Client: I want to start from a phenylalanine. It sits in a target loop between two aspartates, greasy and ringed yet flanked by negative charge. The target is a bacterial N-acetyltransferase, possibly one domain of a longer protein, and the binder is a small helical protein of 93 residues. Here are the two starting sequences.

Target: MNSSINPRRLGELRLGDGFDFDPEAIVGYLSPRRNVSELLEIGEGARVRSGSVIYAGSKIGKGLETGHNVIIREENTIGDHFNLWNNSVIDYGCTIGHNVKIHCNIYIAQFTVIEDEVFMAPGVTVANDIHPGCPDSGDCMRGPVFKKGCRIGVNVTVVPYVTIGEGTLVGSGSVVTKDLPPGVLAYGNPARVHEDLKDLRCKQGRREAPYL
Starting binder: GAKQQKSLEEQLKKVGKKGSTKNKVSLLFIVVQPAELSDKVLELMYKMIKSVLEDPKVSKKQKKQAFEVLEQAAKNRGKQSKKIVELYEKYKN

The predicted pose of the binder on its target:
């Protein structure tokens, strides 16, 4: 007999119609944190792949799609059509808008704000603590804010308290340590603004305004 | 607890009336996971498993999945439900 289905303590479930979960998905896992809601709400049409764990205590809109082995912790408010790909983690207390796409192997730290239509390429790491390991660490945790439609390149690191402006493109491998204005291309370590996206040309000169 | 068990009852009733086979199988794998199940939840789970296994339009794969849930339920909750054990014995071959 397959023993991969172990008895668990699960929370209260409010699931919309038409959900499709793989047999090994754990939906409604009770958080070990105290004073957390035990209710999980997920809108219609959710698809959750094997190895994934969705904690109780979150509210997620319609059209959730996950890859394999994702974790969505508690106390998240997530909009419609959220895509979370293989091996990515959403820690607790985040606010995520509609039509957000988070690719593979991404860590979204506690208390991060991600507005509508944000895209993150694989390997992005988001921090929420400017004093790691400090006795006051819990009091200092703040995630960054990703404004609507910004696009984050592969293996970007984003430190706490920064805001990445609407529609801004952050180049792969960057370390974002300060606010970035909307509508720009920024990259580097530390990331710096290099140009407005309206002025960006295809590297070979074959397109004008490829990101408009 | 009582709220969690009631939420499972509500899901089982709703999906039993209007859910697709995929939806039913998905729910069965969730419902079998808790350490404790009320008699009502277990009865509703039994009915859903039986409906899937007996439906000639359900694919062989999905019937195998429903049987996997049935086998787990019989192993873990056989003392609580003779119906679960009897259904398991009927389909284990």
């Amino acid at each position: 007999m397959n023993s991969s289905i172990n008895p668990r303590r699960l929370g209260e479930l409010r699931l919309g119609d038409g959900f499709d979960f793989d047999p090994e998905a754990i939906v409604g896992y009770l958080s070990p944190r105290r004073n957390v809601s035990e209710l999980l709400e997920i809108g219609e049409g959710a698809r959750v792949r094997s190895g994934s764990v969705i904690y109780a205590g979150s509210k997620i809109g319609k059209g959730l799609e996950t890859g394999h082995n994702v974790i969505i912790r508690e106390e998240n408010t997530i909009g419609d059509h959220f895509n979370l790909w293989n091996n990515s983690v959403i820690d607790y207390g985040c606010t995520i808008g509609h039509n957000v796409k988070i690719h593979c192997n991404i860590y979204i730290a506690q208390f991060t704000v991600i507005e509508d239509e944000v895209f993150m390429a694989p390997g992005v790491t988001v921090a929420n603590d400017i004093h790691p390991g400090c006795p006051d660490s819990g009091d200092c945790m703040r995630g960054p804010v990703f404004k609507k439609g910004c696009r984050i390149g592969v293996n970007v690191t984003v430190v706490p308290y920064v805001t990445i402006g609407e529609g801004t493109l952050v180049g792969s491998g960057s370390v974002v340590t300060k606010d970035l204005p909307p509508g720009v291309l920024a990259y580097g370590n530390p990331a710096r603004v290099h140009e407005d996206l309206k002025d960006l040309r295809c590297k070979q000169g074959r397109r004008e305004a490829p990101y408009l | 607890g009582a709220k969690q068990q009631k939420s499972l009852e509500e899901q089982l009733k709703k999906v039993g009336k209007k859910g697709s086979t995929k939806n039913k199988v998905s729910l069965l794998f969730i419902v079998v996971q808790p350490a404790e199940l009320s008699d009502k939840v277990l009865e509703l789970m039994y009915k859903m498993i039986k409906s899937v296994l007996e439906d000639p339009k359900v694919s062989k794969k999905q019937k195998k999945q429903a049987f996997e849930v049935l086998e787990q339920a019989a192993k873990n909750r056989g003392k609580q439900s003779k119906k679960i054990v009897e259904l398991y014995e009927k389909y284990k071959n």

What does such a site ask of a binder?

Consultant: Two things at once: nonpolar surface for the phenylalanine, Phe19, and positive or hydrogen-bonding groups for its surroundings. In the starting model, binder helix 1 lies along target residues Gly11 to Leu15, and helix 2 covers Phe19, Asp20, Phe21 and Pro23. Bear in mind that every structure here is modelled, and every verdict on binding rests on computed interface scores, not on experiment.

Client: Trial 1 combines K22H and S26I, both in helix 2. Binder Lys22 forms a salt bridge with target Asp20, while Ser26 packs against Phe19 and Phe21 and hydrogen-bonds to the backbone of Phe21. Is this pair a predicted gain in affinity?

Consultant: No, predicted affinity drops sharply, and the starting design remains the best design so far. The model finds no reliable placement for either new side chain. A likely reason is lost polarity and charge: isoleucine cannot make serine's hydrogen bond, and histidine is a weaker positive partner than lysine.

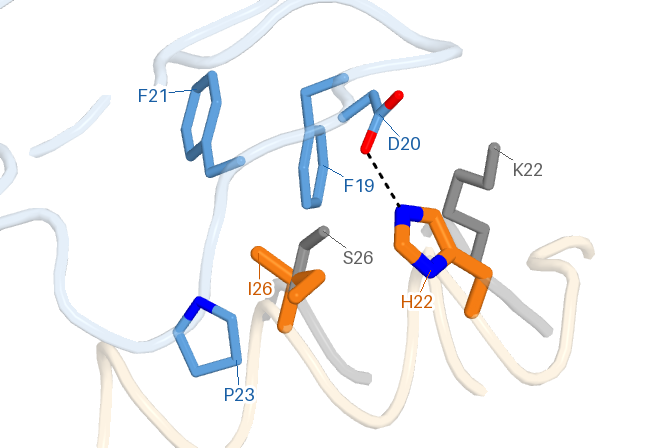
Close-up of K22H and S26I near target Phe19, Asp20, Phe21 and Pro23, with the old side chains gray, the new ones orange and the target blue. Each close-up shows one of several predicted models, with close polar atoms joined by dashes; the text goes by what most predictions agree on, which may be fewer bonds.

Client: Trial 2 brings Q4I, S7A and K22L. Gln4 packs on target Gly11 and Glu12. Ser7 packs on Glu12 and hydrogen-bonds to the backbone of Leu13. Lys22 again holds Asp20. Does the variant retain, exceed or fall short of the predicted binding of the best design so far?

Consultant: It falls far short in the prediction, so none of the three is kept. No dependable docked arrangement emerges, which leaves no new contacts to read. All three replacements swap a polar side chain for a nonpolar one, which probably suits this polar stretch poorly, though their separate shares are unknown.

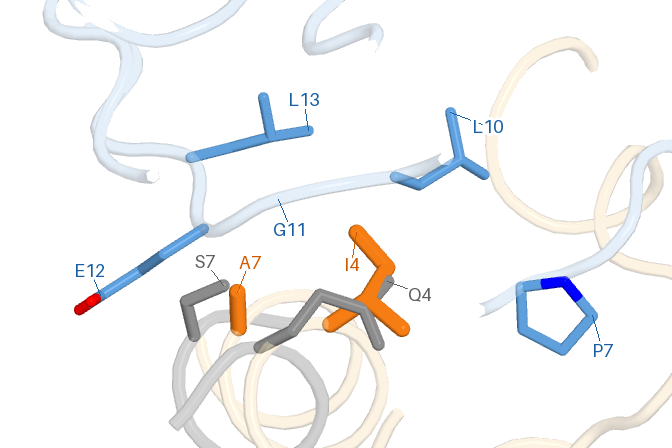
Close-up of Q4I and S7A beside target Pro7, Leu10, Gly11, Glu12 and Leu13.

Client: Trial 3 has L8H, I30Y and E71I. Leu8, in helix 1, only grazes target Leu13. Ile30, in helix 2, packs on Phe21. Glu71, in helix 4, has no lasting contact with the target. In which direction is binding predicted to move?

Consultant: Steeply downward, and the best design so far stays as it is. The modelled complex is too uncertain to assign contacts. Tyrosine is much bulkier than isoleucine, so crowding near Phe21 is one possible cause, but the trial cannot separate it from the other two replacements.

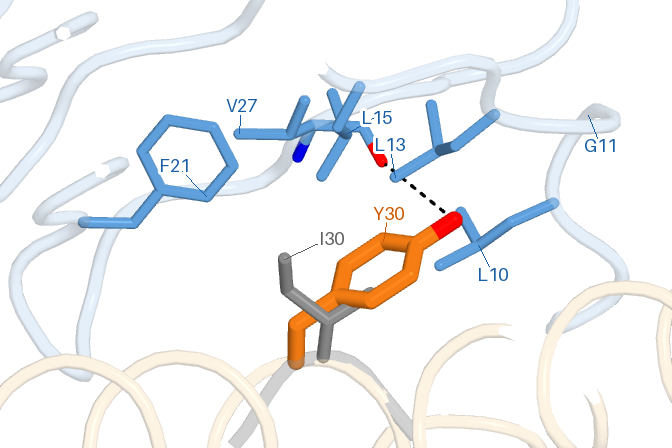
Close-up of I30Y, with target Leu10, Gly11, Leu13, Leu15, Phe21 and Val27 drawn.

Client: Trial 4 pairs S7N with Q33G. Ser7 has its contacts with Glu12 and the Leu13 backbone. Gln33, near the end of helix 2, packs on target Leu10, its side chain hydrogen-bonds to the backbone of Ala25, and its own backbone bonds to that of Arg8. Is a gain in affinity predicted?

Consultant: No, a large loss is predicted, and both replacements are dropped. Again the model cannot settle the complex. Glycine has no side chain, so it cannot replace glutamine's packing or its bond to Ala25; that may be the main cost, although S7N changes at the same time.

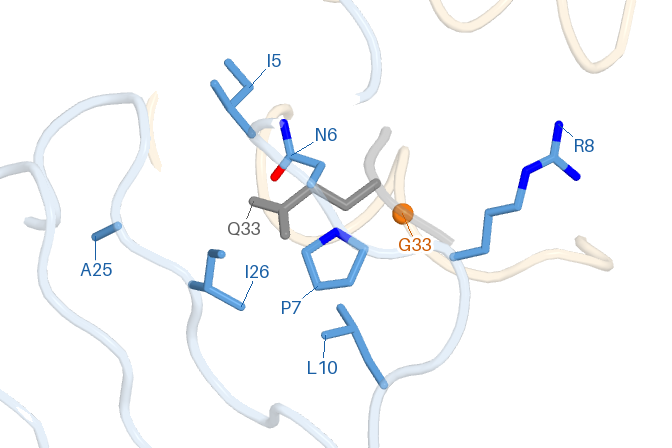
Close-up of Q33G near target Ile5, Asn6, Pro7, Arg8, Leu10, Ala25 and Ile26.

Client: Trial 5 is L27F with E68Y. Leu27, in helix 2, packs on Phe19. Glu68, in helix 4, comes only marginally near target Met1. How does the pair compare with the best design so far?

Consultant: It is predicted to fall short, plainly but not drastically, so the starting design still stands. Phe27 now reaches both Leu15 and Phe19, while Tyr68 finds no stable partner. Elsewhere, Gln4 gains a hydrogen bond to the Leu10 backbone, Ile30 reaches Val27, and Asn23 packs on Gly18 instead of Phe19. These contacts do not explain the loss.

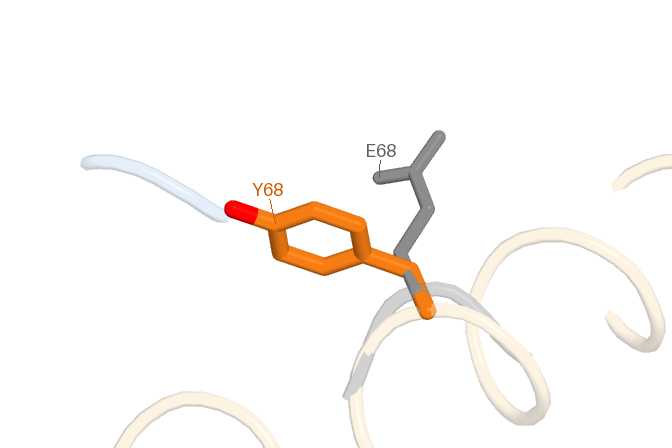
Close-up of E68Y, with no target residue near enough to be drawn.

Client: Trial 6 makes L8Y, A35E and N76L. Leu8 barely meets Leu13. Ala35, in the loop after helix 2, shares a backbone-to-backbone hydrogen bond with Arg8. Asn76, in helix 4, has no steady contact. Which way does predicted binding go?

Consultant: Upward, by a plain margin. All three replacements are carried forward in a new best design so far. Tyr8 packs firmly on Leu13, and Glu35 packs on Pro7, though its backbone bond to Arg8 is no longer seen. Leu76 still lacks a steady contact. Lys3 now packs on Glu12 and Ile30 on Val27, while Gln11 loses its bond to the Leu15 backbone. Tyrosine's larger aromatic surface against Leu13 may help, but the gain belongs to the set.

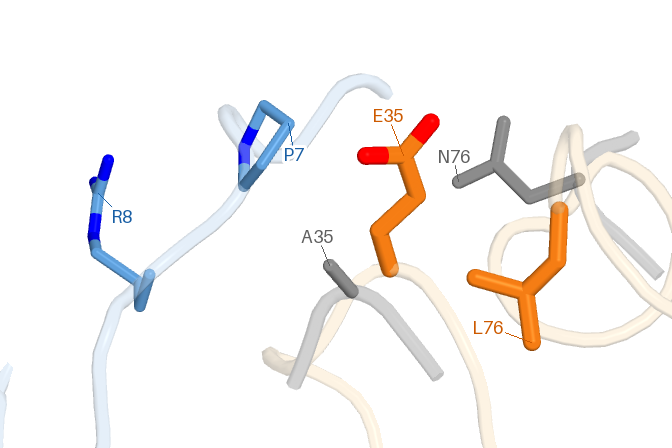
Close-up of A35E and N76L, with target Pro7 and Arg8 drawn.

Client: Trial 7 puts S7T and K22R into that design. Ser7 still packs on Glu12 and bonds to the Leu13 backbone; Lys22 still pairs with Asp20. Is affinity predicted to improve?

Consultant: No, it is predicted to fall a long way, and neither replacement is kept. Arg22 preserves the salt bridge with Asp20 but also comes close to target Arg47, which carries the same charge. Thr7 still packs on Glu12 but loses the bond to Leu13, and Gln11 no longer packs on Leu15. Repulsion between the two arginines may contribute.

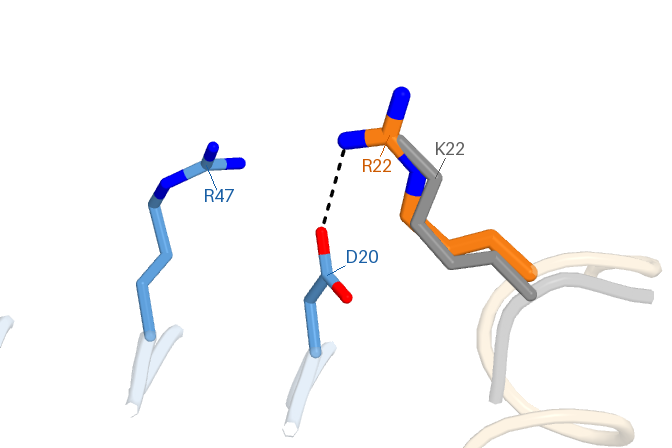
Close-up of K22R with target Asp20 and Arg47.

Client: Trial 8 joins N23K and Q72N. Asn23, in helix 2, packs on Gly18 and hydrogen-bonds to the Phe19 backbone. Gln72, in helix 4, packs on Ile5. Does the pair match the best design so far?

Consultant: It falls far short by prediction, and the design from trial 6 stays in place. No trustworthy pose remains, so there are no contacts with which to explain the result or to divide the blame between the two positions.

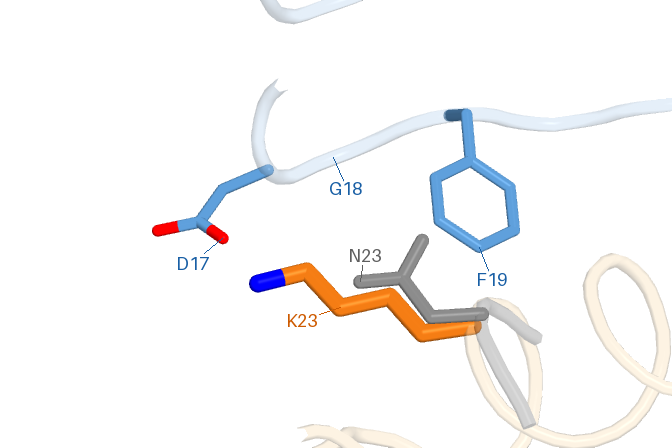
Close-up of N23K near target Asp17, Gly18 and Phe19.

Client: Trial 9 tests S7A together with K14R. Ser7 has its usual two contacts. Lys14, in helix 1, forms a salt bridge with Asp17 and a hydrogen bond to the Leu15 backbone. In which direction should binding move?

Consultant: Strongly downward, according to the prediction, so both are set aside. Arg14 reproduces both of lysine's contacts. Ala7 still packs on Glu12 but no longer bonds to Leu13. Gln4 gains a bond to the Leu10 backbone, Gln33 packs on Leu10 and Leu76 on Pro7, while Lys3 leaves Glu12. Alanine's lack of a hydrogen-bonding group is the likeliest visible cause, though it seems small for so large a drop.

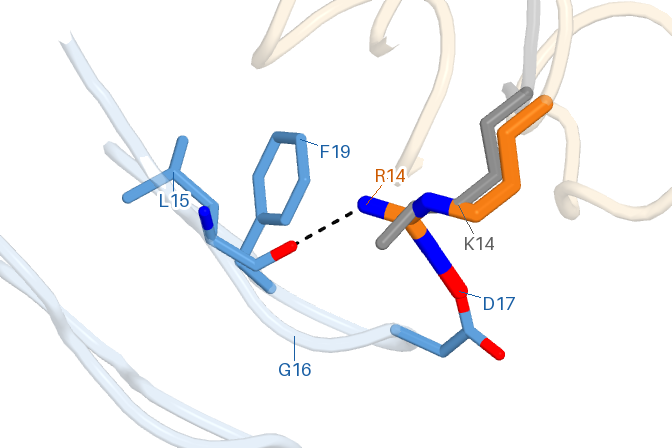
Close-up of K14R with target Leu15, Gly16, Asp17 and Phe19.

Client: Trial 10 offers S7N and F29A. Ser7 touches Glu12 and the Leu13 backbone, and Phe29, in helix 2, packs on Pro23. Is this a predicted gain of affinity?

Consultant: No, affinity is predicted to be plainly lower, and the best design so far is unchanged. Asn7 keeps both of serine's contacts, and Ala29 still packs on Pro23. Lys3 even gains a salt bridge with Glu12, and Gln11 a bond to the Leu13 backbone, though Gln11 stops packing on Leu15. Alanine offers less nonpolar surface than phenylalanine, which may be part of the cost.

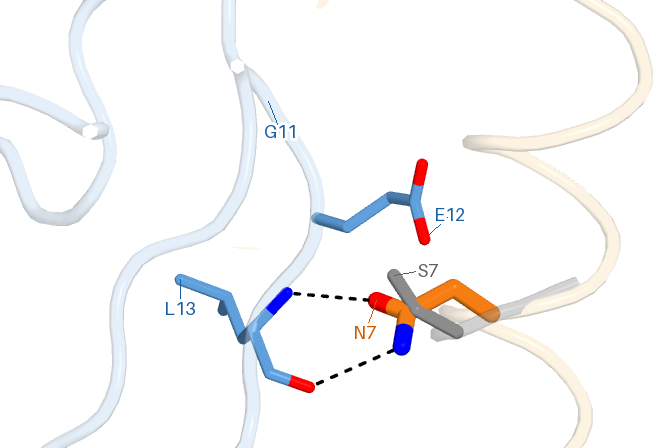
Close-up of S7N beside target Gly11, Glu12 and Leu13.

Client: Trial 11 takes S7P and F29L, at the same two positions with the same starting contacts. Does it hold its ground?

Consultant: It is predicted to fall far short, and both replacements are discarded. The model offers no convincing arrangement. Proline fits poorly inside a helix, so a disturbed helix 1 is a reasonable suspicion, but F29L cannot be cleared.

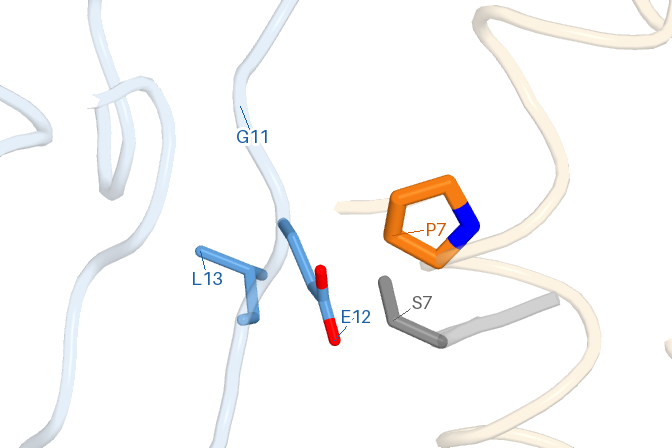
Close-up of S7P with target Gly11, Glu12 and Leu13.

Client: Trial 12 is I30V with P34A. Ile30 packs on Phe21 and Val27. Pro34, in the loop after helix 2, packs on Leu10. Where does predicted binding go?

Consultant: Up, by a plain margin, and both replacements join the best design so far. Val30 keeps both contacts, while Ala34 merely brushes Pro7, Arg8 and Leu10. Tyr8 gains a hydrogen bond to the Gly11 backbone, Gln11 regains one to Leu15, and Glu35 now packs on Arg9; Lys3 loses Glu12. Perhaps the smaller side chains let the neighbors settle better, but the two effects are not separated.

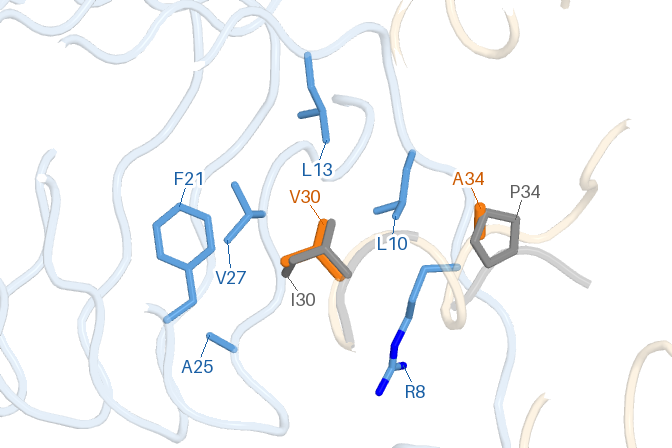
Close-up of I30V and P34A near target Arg8, Leu10, Leu13, Phe21, Ala25 and Val27.

Client: Trial 13 adds K14Y and Q65L to this updated design. Lys14 holds Asp17 and the Leu15 backbone, and Gln65, in helix 4, only skims Pro23. Is affinity predicted to rise?

Consultant: No, it is predicted to drop heavily, and neither is kept. Tyr14 packs on Asp17 and hydrogen-bonds to it, but the salt bridge and the Leu15 bond are gone. Leu65 still only skims Pro23. Tyr8 gains a bond to the Leu10 backbone and Glu68 packs on Met1, while Ser26 loses Asp20. Tyrosine lacks lysine's positive charge, a probable handicap beside an aspartate.

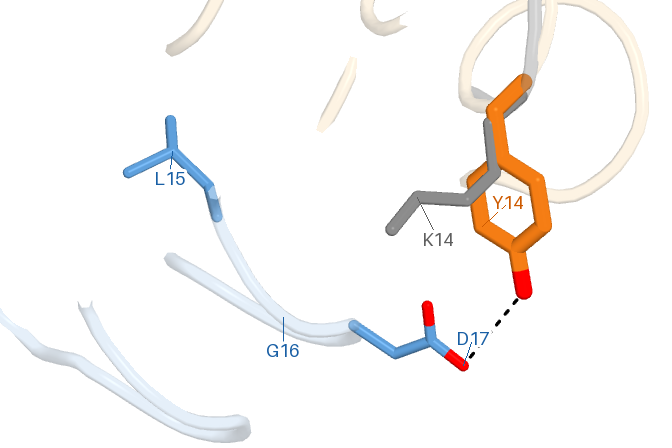
Close-up of K14Y with target Leu15, Gly16 and Asp17.

Client: Trial 14 contains N23E and E35A. Asn23 packs on Gly18 and bonds to the Phe19 backbone. Glu35 packs on Pro7 and Arg9 and shares the backbone bond with Arg8. Does the variant retain the predicted binding?

Consultant: It does, to within a negligible difference, so the best design so far is left alone. Glu23 packs on Gly18 and Phe19 and bonds to the Gly18 backbone, but lies near Asp17, a like charge. Ala35 keeps Pro7 and the Arg8 bond but loses Arg9. Tyr8 gains a bond to the Leu10 backbone and Ala34 packs on Leu10, while Ser26 loses Asp20. Gains and losses may simply offset.

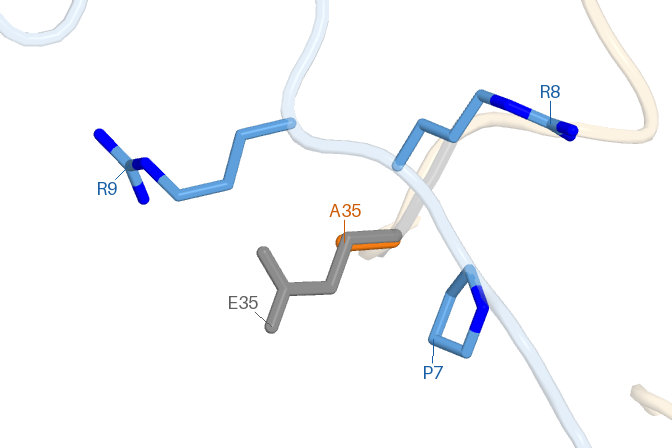
Close-up of E35A with target Pro7, Arg8 and Arg9.

Client: Trial 15 has Y8K, Q33R and E35R. Tyr8 packs on Leu13 and bonds to the Gly11 backbone. Gln33 bonds to the backbones of Arg8 and Ala25, and Glu35 has the contacts just described. Which way now?

Consultant: Downward, plainly, in the prediction, and all three are dropped. Lys8 only grazes Leu10 and Gly11. Arg33 packs on Ile5 and Glu24 and bonds to the Pro23 backbone, keeping its own backbone bond to Arg8. Arg35 retains every contact of Glu35. Losing tyrosine's aromatic surface at Leu13 may matter most, but that remains a guess.

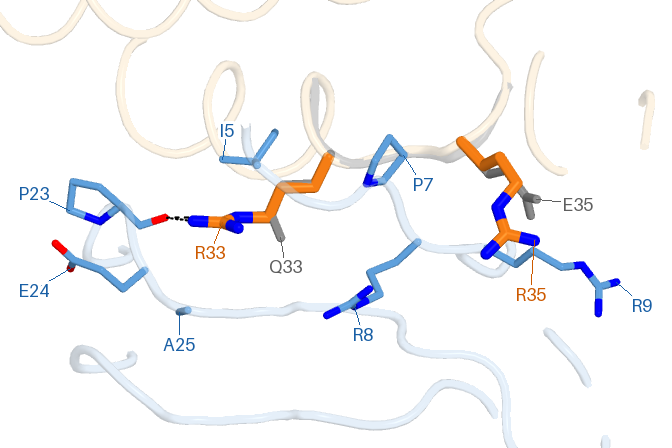
Close-up of Q33R and E35R near target Ile5, Pro7, Arg8, Arg9, Pro23, Glu24 and Ala25.

Client: Trial 16 combines N23T and Q72L. Asn23 has its Gly18 and Phe19 contacts, and Gln72 now packs on Ser4. Is a gain predicted?

Consultant: Yes, predicted affinity improves plainly, and both replacements are carried forward. Thr23 keeps the bond to the Phe19 backbone and packs on Phe19 itself instead of Gly18. Leu72 packs on Ile5, a nonpolar match that may help, though the pair shares the credit.

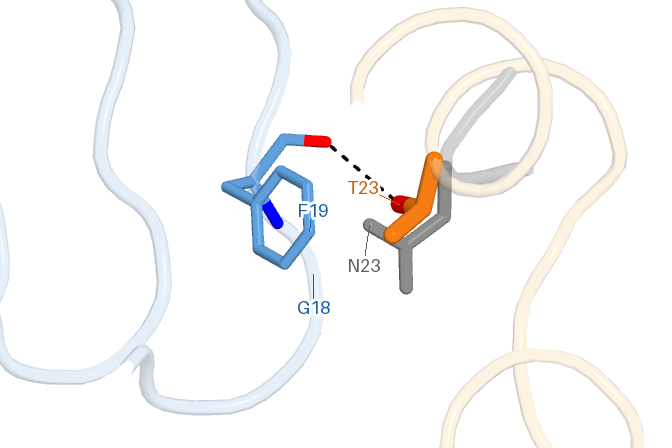
Close-up of N23T with target Gly18 and Phe19.

Client: So which design finishes as the overall best?

Consultant: The one from trial 16, carrying L8Y, N23T, I30V, P34A, A35E, Q72L and N76L. It is predicted to bind far better than the starting design.

Final binder: GAKQQKSYEEQLKKVGKKGSTKTKVSLLFVVVQAEELSDKVLELMYKMIKSVLEDPKVSKKQKKQAFEVLELAAKLRGKQSKKIVELYEKYKN

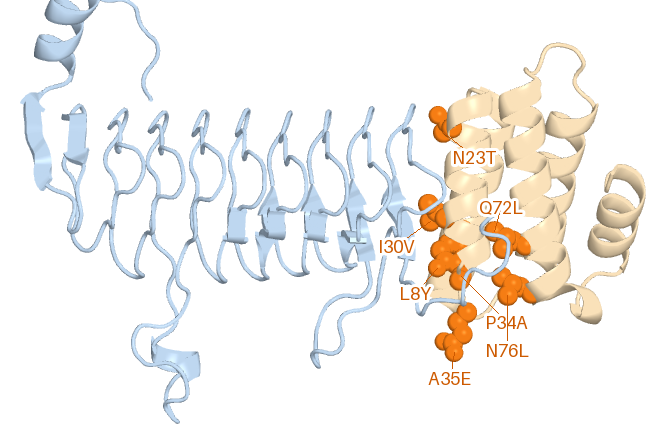
The whole final complex, with the target pale blue, the binder pale orange and the side chains that differ from the start shown as orange spheres.

Client: What, then, does this target want from a binder?

Consultant: The predictions favor a polar, positively charged frame around a nonpolar core. Lysine at 14 and 22 faces Asp17 and Asp20. Every trial that replaced either one lost heavily, even with arginine, though always alongside another replacement. Small, polar serine at 7 serves Glu12 and the Leu13 backbone; alanine, threonine, asparagine and proline all appeared only in losing trials. Ser26 and Gln33 also look worth keeping for their bonds to the target backbone, on thinner evidence.

Around Phe19, Phe21 and Pro23, the predictions favor Leu27, Phe29 and a modest nonpolar residue at 30, where valine came with a gain and tyrosine with a collapse. At 23, compact threonine does well, glutamate is tolerated, and lysine appeared in a failure. Tyrosine at 8 suits Leu13, whereas lysine and histidine there came with losses. Leucine at 72 and 76 gives Ile5 and Pro7 nonpolar company. Position 35 seems forgiving.

What to avoid is stripping polar groups from helix 1, giving up the lysines, or adding bulk near Phe21. Since every trial changed at least two residues, each lesson is a lead to test alone, not a settled rule.